Side-chain swaps in a nanobody against a Flavobacteriales acyl carrier protein

A conserved serine, which in acyl carrier proteins bears the phosphopantetheine arm, marked one end of the binding site. The target was an acyl carrier protein from Flavobacteriales, and the binder was a 121-residue nanobody. All structures and binding effects described here were computational predictions, not measurements.

Target sequence: MKEKIIQIMAEVFEMPINDFPVEISQDSIENWDSLRHLNLIVELEETFNKSFNPEDIAEMTSLEKIMDFLSN

Starting nanobody: QVQLVESGGGLVQAGDSLRLSCAASGLTGSIRVMGWFRQAPGREREFVASINDRGTAVYGTDSVKGRFAISRDNAKNTMYLQMNSLKPEDTAVYYCAAIIRTLGGEFYEYWGQGTQVTVSS

A model of the two together, with the target as the first chain:
Amino acid sequence: MKEKIIQIMAEVFEMPINDFPVEISQDSIENWDSLRHLNLIVELEETFNKSFNPEDIAEMTSLEKIMDFLSN
Amino acid sequence: QVQLVESGGGLVQAGDSLRLSCAASGLTGSIRVMGWFRQAPGREREFVASINDRGTAVYGTDSVKGRFAISRDNAKNTMYLQMNSLKPEDTAVYYCAAIIRTLGGEFYEYWGQGTQVTVSS
Repeated sequence: MKEKIIQIMAEVFEMPINDFPVEISQDSIENWDSLRHLNLIVELEETFNKSFNPEDIAEMTSLEKIMDFLSN
Repeated sequence: QVQLVESGGGLVQAGDSLRLSCAASGLTGSIRVMGWFRQAPGREREFVASINDRGTAVYGTDSVKGRFAISRDNAKNTMYLQMNSLKPEDTAVYYCAAIIRTLGGEFYEYWGQGTQVTVSS
């Protein structure tokens, strides 16, 4: 799960996996703006066959939080 | 050539409504996300609303929620912003933007030229 999420992030944010910081969050990724955030969510929904409501989307701002939302 | 063209802007009175449109053409793939941004003179561009290809909408500020509604017609590749109860502080150039995923799986970001919305008191 985690590795696949990071691969999707690399594609959406247009950065190599090796360039990701230890803590992956909207605060640590400069390219993670409002438009790319929705792009990330769309790709996660497609990959994991999930559907998220707007309140959840607004909270999915780090790798840890994304993994929590996908585990449930 | 992918192009985004905004329309529907204009001069209106406070309390009026406007509907903005953003038509996409020359597509090289699927439109994953579309959004509206606005920039008033002397201010930074701000996020207004966005909508994904499933119709899920996200809004920027509390002052926009409940007054603005974003929607999308996938058949026409067109996004709309319904703006109700307009206020002078809504005066800005409104830009549409889109992220397109190519058949090769690459993502590209496109912007329109903007449409002026002016709300007089």

Numbering is sequential along each chain, not by an antibody scheme. Each variant was compared with its parent, the best design up to that point. Swapped residues belong to the binder, and their contact partners to the target.

Variant 1. R32N/I99R replaced Arg32 in CDR1, which formed salt bridges with the target's Glu43 and Glu46, and Ile99 in CDR3, which lay against Leu35 and Asn39. The predicted effect was unfavorable. No reliable pose emerged, but losing a charge pair and placing a charge beside a leucine were both plausible costs.

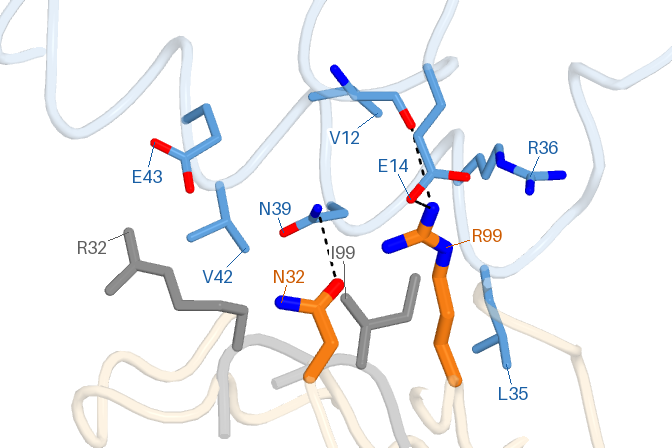
R32N/I99R near target Leu35, Asn39 and Glu43, with old side chains gray, new ones orange and target residues blue. Each close-up shows one of several predicted models, with close polar atoms joined by dashes; the text follows the consensus of the predictions, so the two can differ.

Variant 2. A97E/F107Y changed two CDR3 residues: Ala97, which grazed the target's Leu35, and Phe107, which rested on Val12, Asn39 and Glu43. Relative to the parent, predicted binding deteriorated sharply. The binding geometry was uncertain; either new polar group may have been costly to bury.

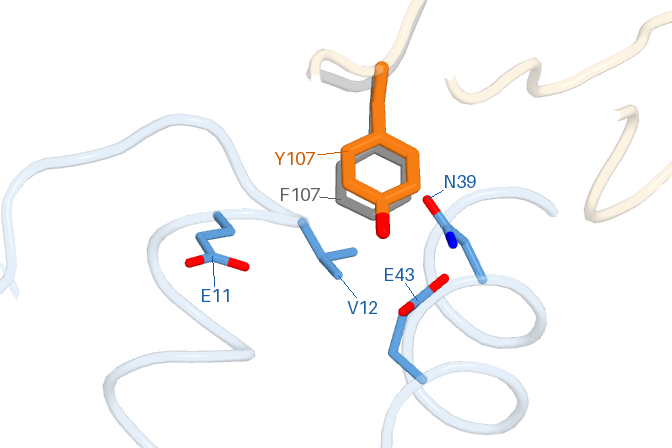
F107Y with target Glu11, Val12, Asn39 and Glu43.

Variant 3. R54T/R101H removed two arginines. Arg54 in CDR2 had paired with the target's Glu45 and hydrogen-bonded to the Lys50 backbone, while Arg101 in CDR3 had bridged Glu43 and Glu46. Computed binding worsened, and the complex was poorly defined. Threonine and a largely neutral histidine probably could not replace those salt bridges.

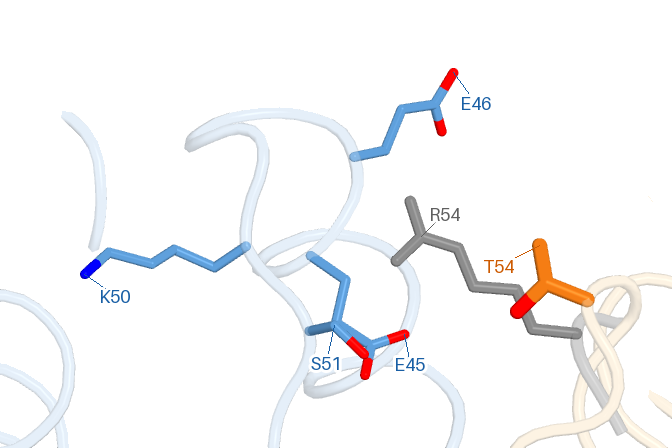
R54T with target Glu45, Glu46, Lys50 and Ser51.

Variant 4. T56M/F107Q altered Thr56 in CDR2, which touched the target's Pro54, and the Phe107 ring over Val12. The model indicated a weaker interface and gave no dependable pose. Glutamine offers less nonpolar surface than phenylalanine, though the methionine could also have been responsible.

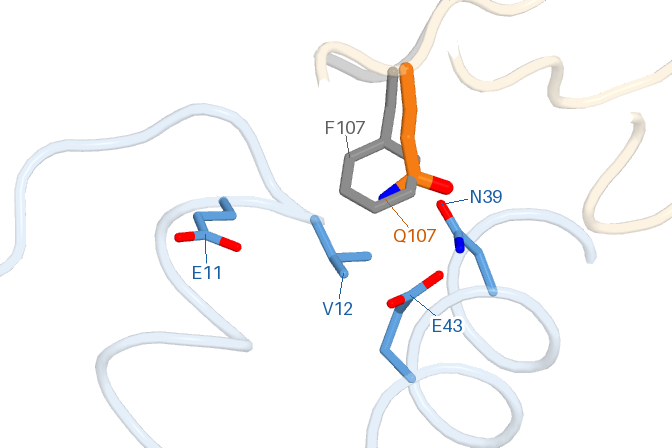
F107Q with target Glu11, Val12, Asn39 and Glu43.

Variant 5. I99W/R101Y put aromatic rings in place of Ile99, beside the target's Leu35 and Asn39, and Arg101, paired with Glu43 and Glu46. For predicted binding, this was very harmful. With no trustworthy pose, crowding and lost charge remained only possible explanations.

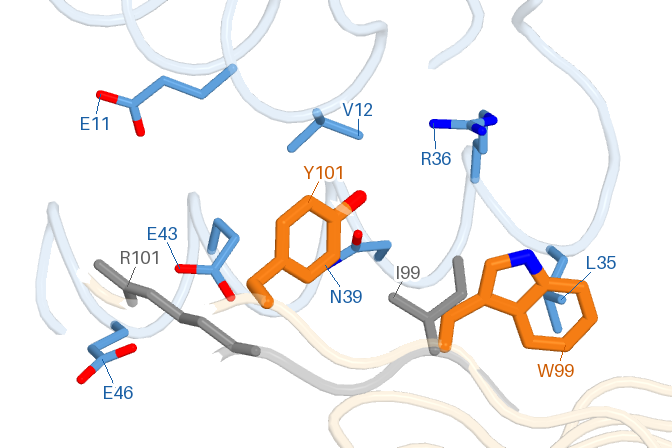
I99W/R101Y with target Leu35, Asn39, Glu43 and Glu46.

Variant 6. R32P/G35T replaced the CDR1 arginine that bridged the target's Glu43 and Glu46, and a glycine at the fringe of Leu35. The resulting nanobody was predicted to be a looser partner, with no settled placement. Proline removed a charge and may also have distorted the loop.

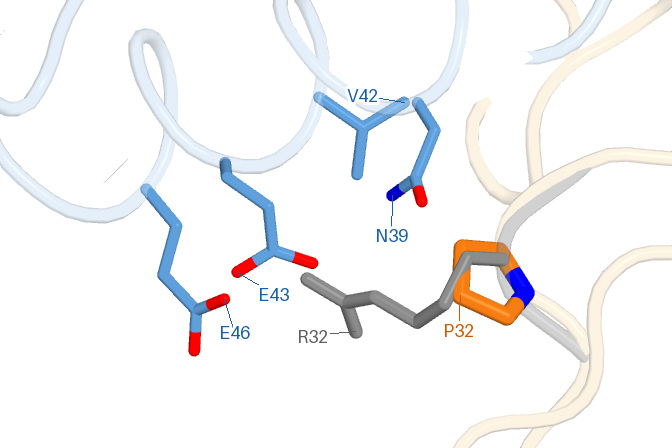
R32P with target Asn39, Val42, Glu43 and Glu46.

Variant 7. R101N/F107I changed both CDR3 residues that met the target's Glu43, one through a salt bridge and one through packing. The computed effect was unfavorable. New contacts could not be assigned, but the smaller side chains presumably supplied neither the charge nor the broad ring surface.

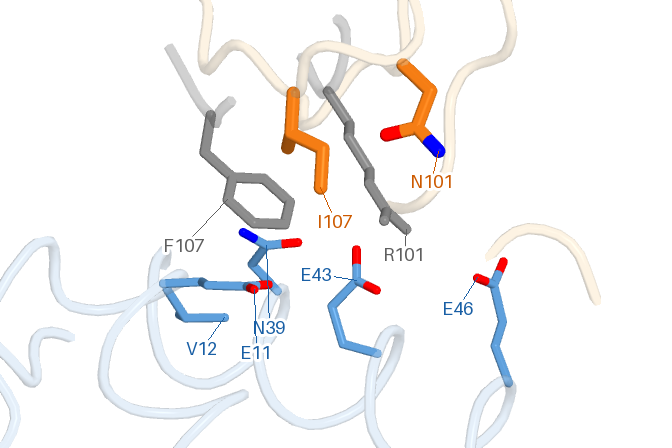
R101N/F107I with target Val12, Asn39, Glu43 and Glu46.

Variant 8. V33L/R101H enlarged Val33 in CDR1, nestled among the target's Leu35, Leu38 and Asn39, and again replaced the arginine facing Glu43 and Glu46. Predicted binding deteriorated, and the pose was unresolved. Every replacement of Arg101 had accompanied a decline, so the leucine was not necessarily at fault.

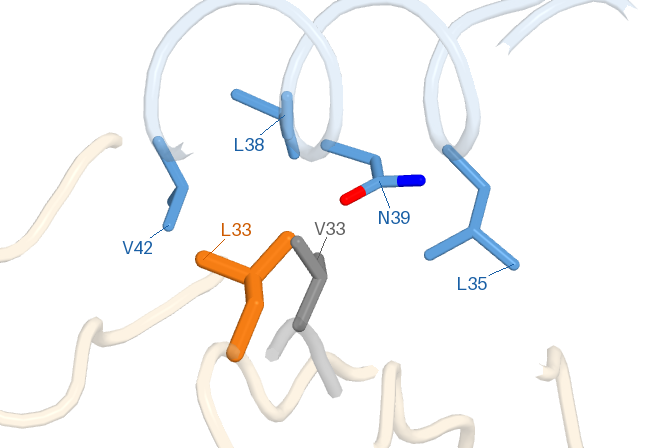
V33L with target Leu35, Leu38, Asn39 and Val42.

Variant 9. D53Y/T102D replaced Asp53 in CDR2, which only brushed the target's Val42, and Thr102 in CDR3, which had no lasting contact. Computed binding improved, and this variant became the parent. Tyr53 lay against Val42 and hydrogen-bonded to Glu46, while Asp102 made no stable contact and the binder's Thr56 lost its hold on Pro54. Removing an acid near the target's glutamates may have helped, although the swaps were not tested separately.

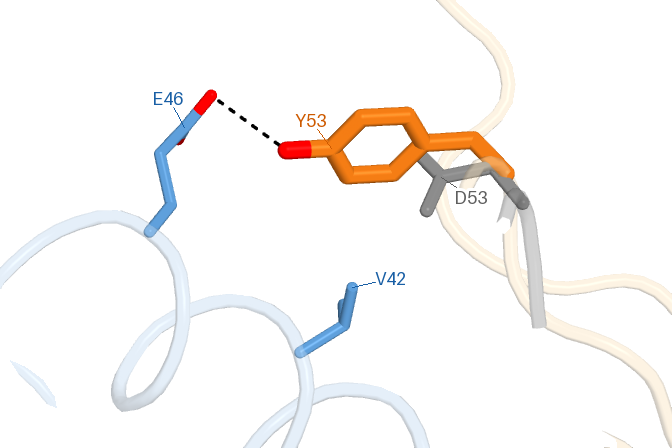
D53Y with target Val42 and Glu46.

Variant 10. R32K/T56S made conservative changes to Arg32, paired with the target's Glu43 and Glu46, and Thr56, now only grazing Ile57. The modelled interface weakened. Lys32 kept both salt bridges, Ser56 had no persistent partner, and the binder's Tyr53 gained packing against Glu46 as Arg54 lost its backbone hydrogen bond. These shifts did not clearly explain the decline, but keeping the charge was not enough in this pairing.

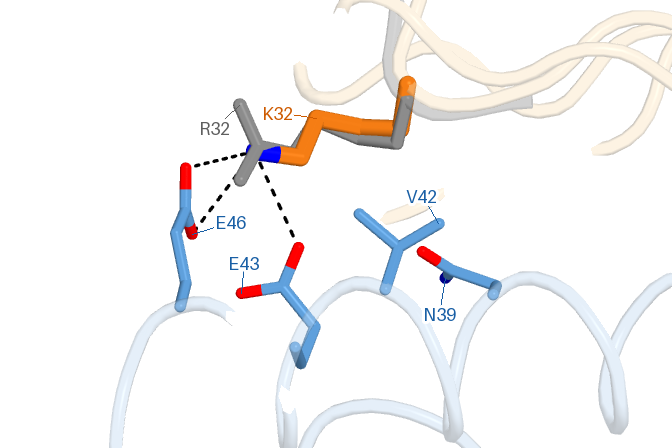
R32K with target Asn39, Val42, Glu43 and Glu46.

Variant 11. G35Y/R54P replaced the glycine near the target's Leu35 and the arginine that engaged Val42, Glu45 and the Lys50 backbone. For predicted binding, the pair was severely harmful. No credible pose was found. The ring may have lacked room, and proline could form neither of the arginine's polar bonds.

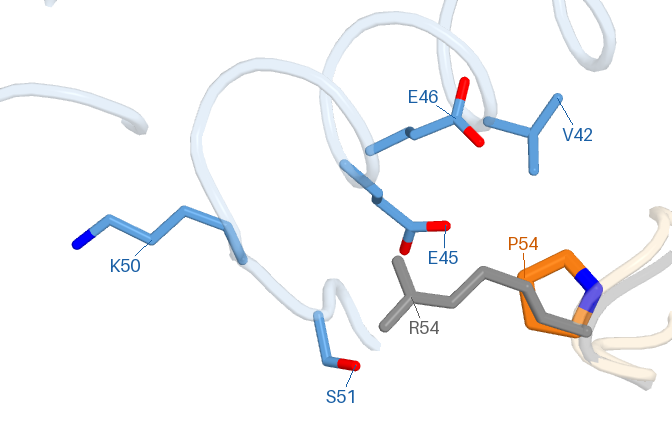
R54P with target Val42, Glu45 and Lys50.

Variant 12. N52I/Y53H changed adjacent CDR2 residues that both touched the target's Val42, with Tyr53 also bonded to Glu46. The nanobody was predicted to be a much tighter partner and became the new parent. Ile52 spanned Leu38 and Val42, whereas His53 made no consistent contact. The binder's Arg54 moved from the Lys50 backbone to that of Phe52 and rested on Ser51, and Thr56 regained Pro54. A better-seated loop was a possible explanation, with neither swap creditable alone.

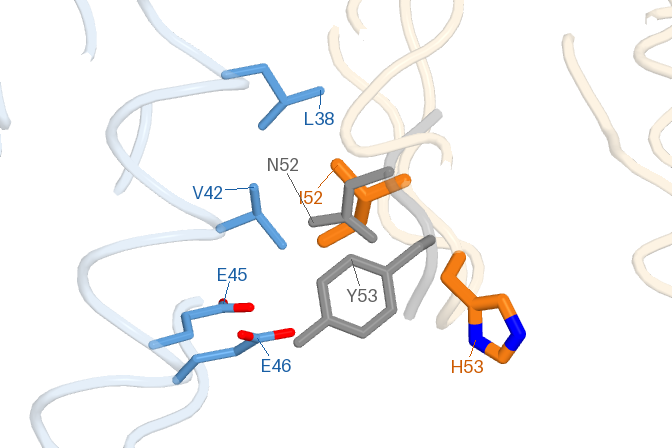
N52I/Y53H with target Leu38, Val42, Glu45 and Glu46.

Variant 13. R54Y/R101K replaced Arg54, which held the target's Glu45, Ser51 and Phe52, and Arg101, which now bridged Glu11 and Glu43. The predicted effect was unfavorable. Tyr54 merely leaned on Glu45, and Lys101 paired with Glu43 alone. Arginine's reach and multiple hydrogen-bond donors probably suited these acidic positions better.

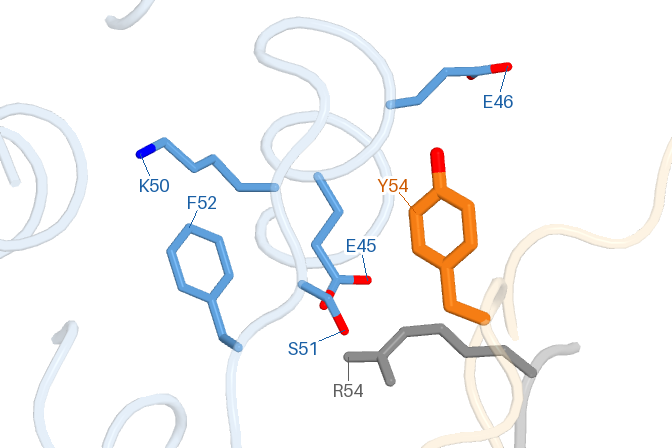
R54Y with target Glu45, Ser51 and Phe52.

Variant 14. I52K/E109W changed Ile52, on the target's Leu38 and Val42, and Glu109 in CDR3, which paired with Arg36 and touched Leu35 but sat near the like-charged Asp33. Predicted binding deteriorated greatly, leaving no reliable pose. A charge on the nonpolar patch or the loss of the Arg36 salt bridge could each have contributed.

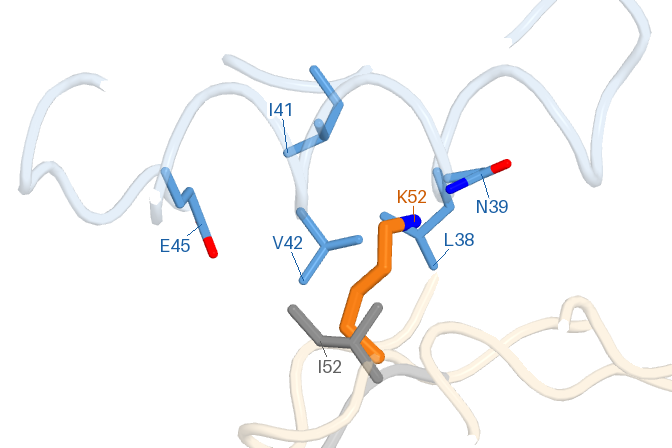
I52K with target Leu38, Val42 and Glu45.

Variant 15. S30T/I52S altered Ser30 in CDR1, which had no regular partner, and Ile52, on the target's Leu38 and Val42. Computed binding held about level, and the parent was retained. Thr30 stayed clear of the target, while Ser52 still touched both nonpolar residues. The binder's His53 gained Val42 and a hydrogen bond to Glu46, and Arg54 traded Ser51 and Phe52 for Val42. The loop apparently compensated, suggesting that a large hydrophobic residue was not essential at position 52.

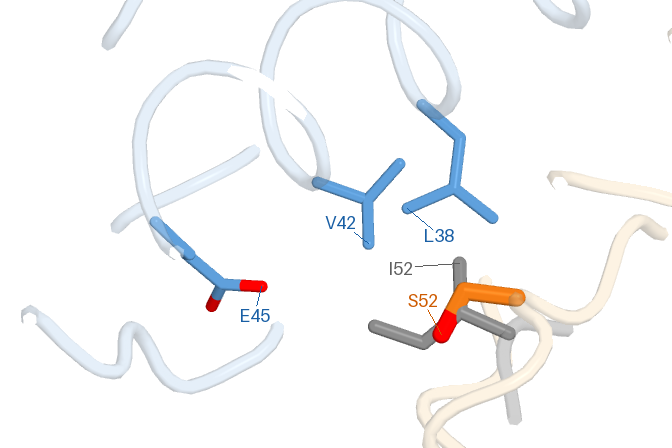
I52S with target Leu38, Val42 and Glu45.

Variant 16. R54Y/V58F replaced the arginine paired with the target's Glu45 and enlarged Val58 in CDR2, which touched Leu38. The modelled interface weakened markedly. Tyr54 hydrogen-bonded to Glu45, Phe58 reached Leu38, Pro54 and Ile57, and the binder's Arg101 lost Glu11. The added packing apparently did not offset the lost salt bridges, and may itself have displaced the binder.

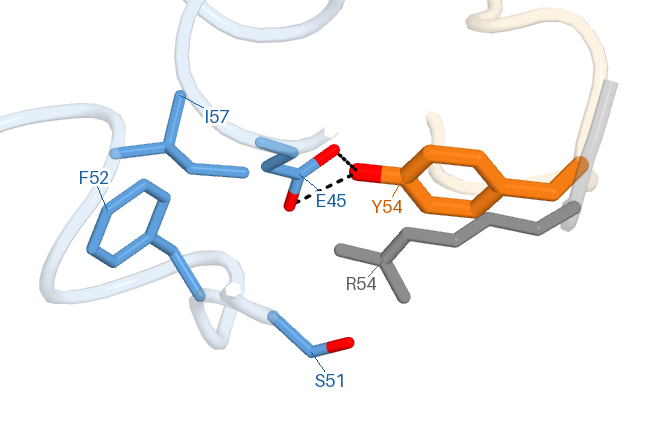
R54Y with target Glu45, Ser51, Phe52 and Ile57.

Variant 17. R32L/S50M replaced Arg32, which bridged the target's Glu43 and Glu46, and Ser50 in CDR2, at the edge of Leu38. For predicted binding, this was harmful. Leu32 touched Val42, Met50 covered Ser34, Leu35 and Leu38, and the binder's Arg101 switched from Glu11 to Glu46. Once more, extra nonpolar contact seemed a poor exchange for salt bridges.

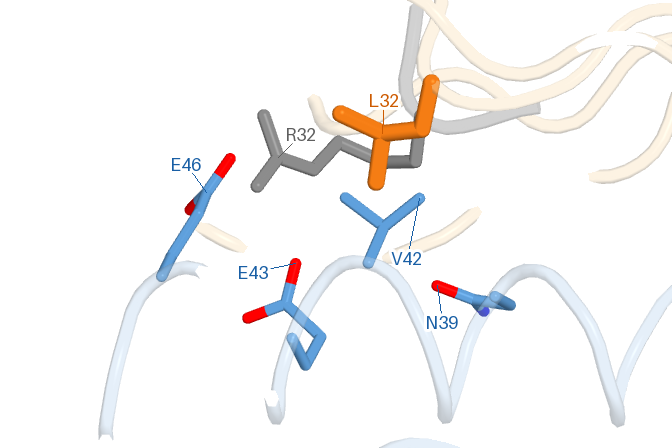
R32L with target Asn39, Val42, Glu43 and Glu46.

Variant 12 was the best design overall, differing from the start by N52I/D53H/T102D. Its predicted binding was far better than that of the starting nanobody, and its interface was modelled with moderate confidence.

Final sequence: QVQLVESGGGLVQAGDSLRLSCAASGLTGSIRVMGWFRQAPGREREFVASIIHRGTAVYGTDSVKGRFAISRDNAKNTMYLQMNSLKPEDTAVYYCAAIIRDLGGEFYEYWGQGTQVTVSS

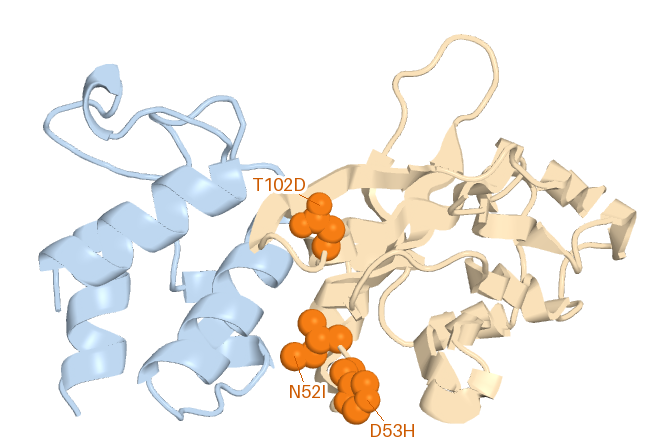
The final complex, with the target pale blue, the binder pale orange and side chains that differ from the start shown as orange spheres.

The predictions favored a binder that covered the target's nonpolar Leu35, Leu38 and Val42 while placing arginines against its glutamates. Binder Arg32 met Glu43 and Glu46, Arg54 met Glu45, and Arg101 met Glu11 and Glu43, while Glu109 supplied the opposite charge for the target's Arg36. Packing came mainly from the binder's compact Val33, Ile52, Val58 and Ile99, from Phe107 over the target's Val12 and Asn39, and from framework Phe37 and Phe47 against Leu35 and Ser34. Binder position 52 accepted isoleucine or serine, alongside histidine at 53.

Since every variant carried two swaps, these preferences remained inferences. The predictions argued against replacing any of the three arginines, even with lysine where that was tried, against altering Phe107, and against adding bulk or charge over the target's nonpolar patch.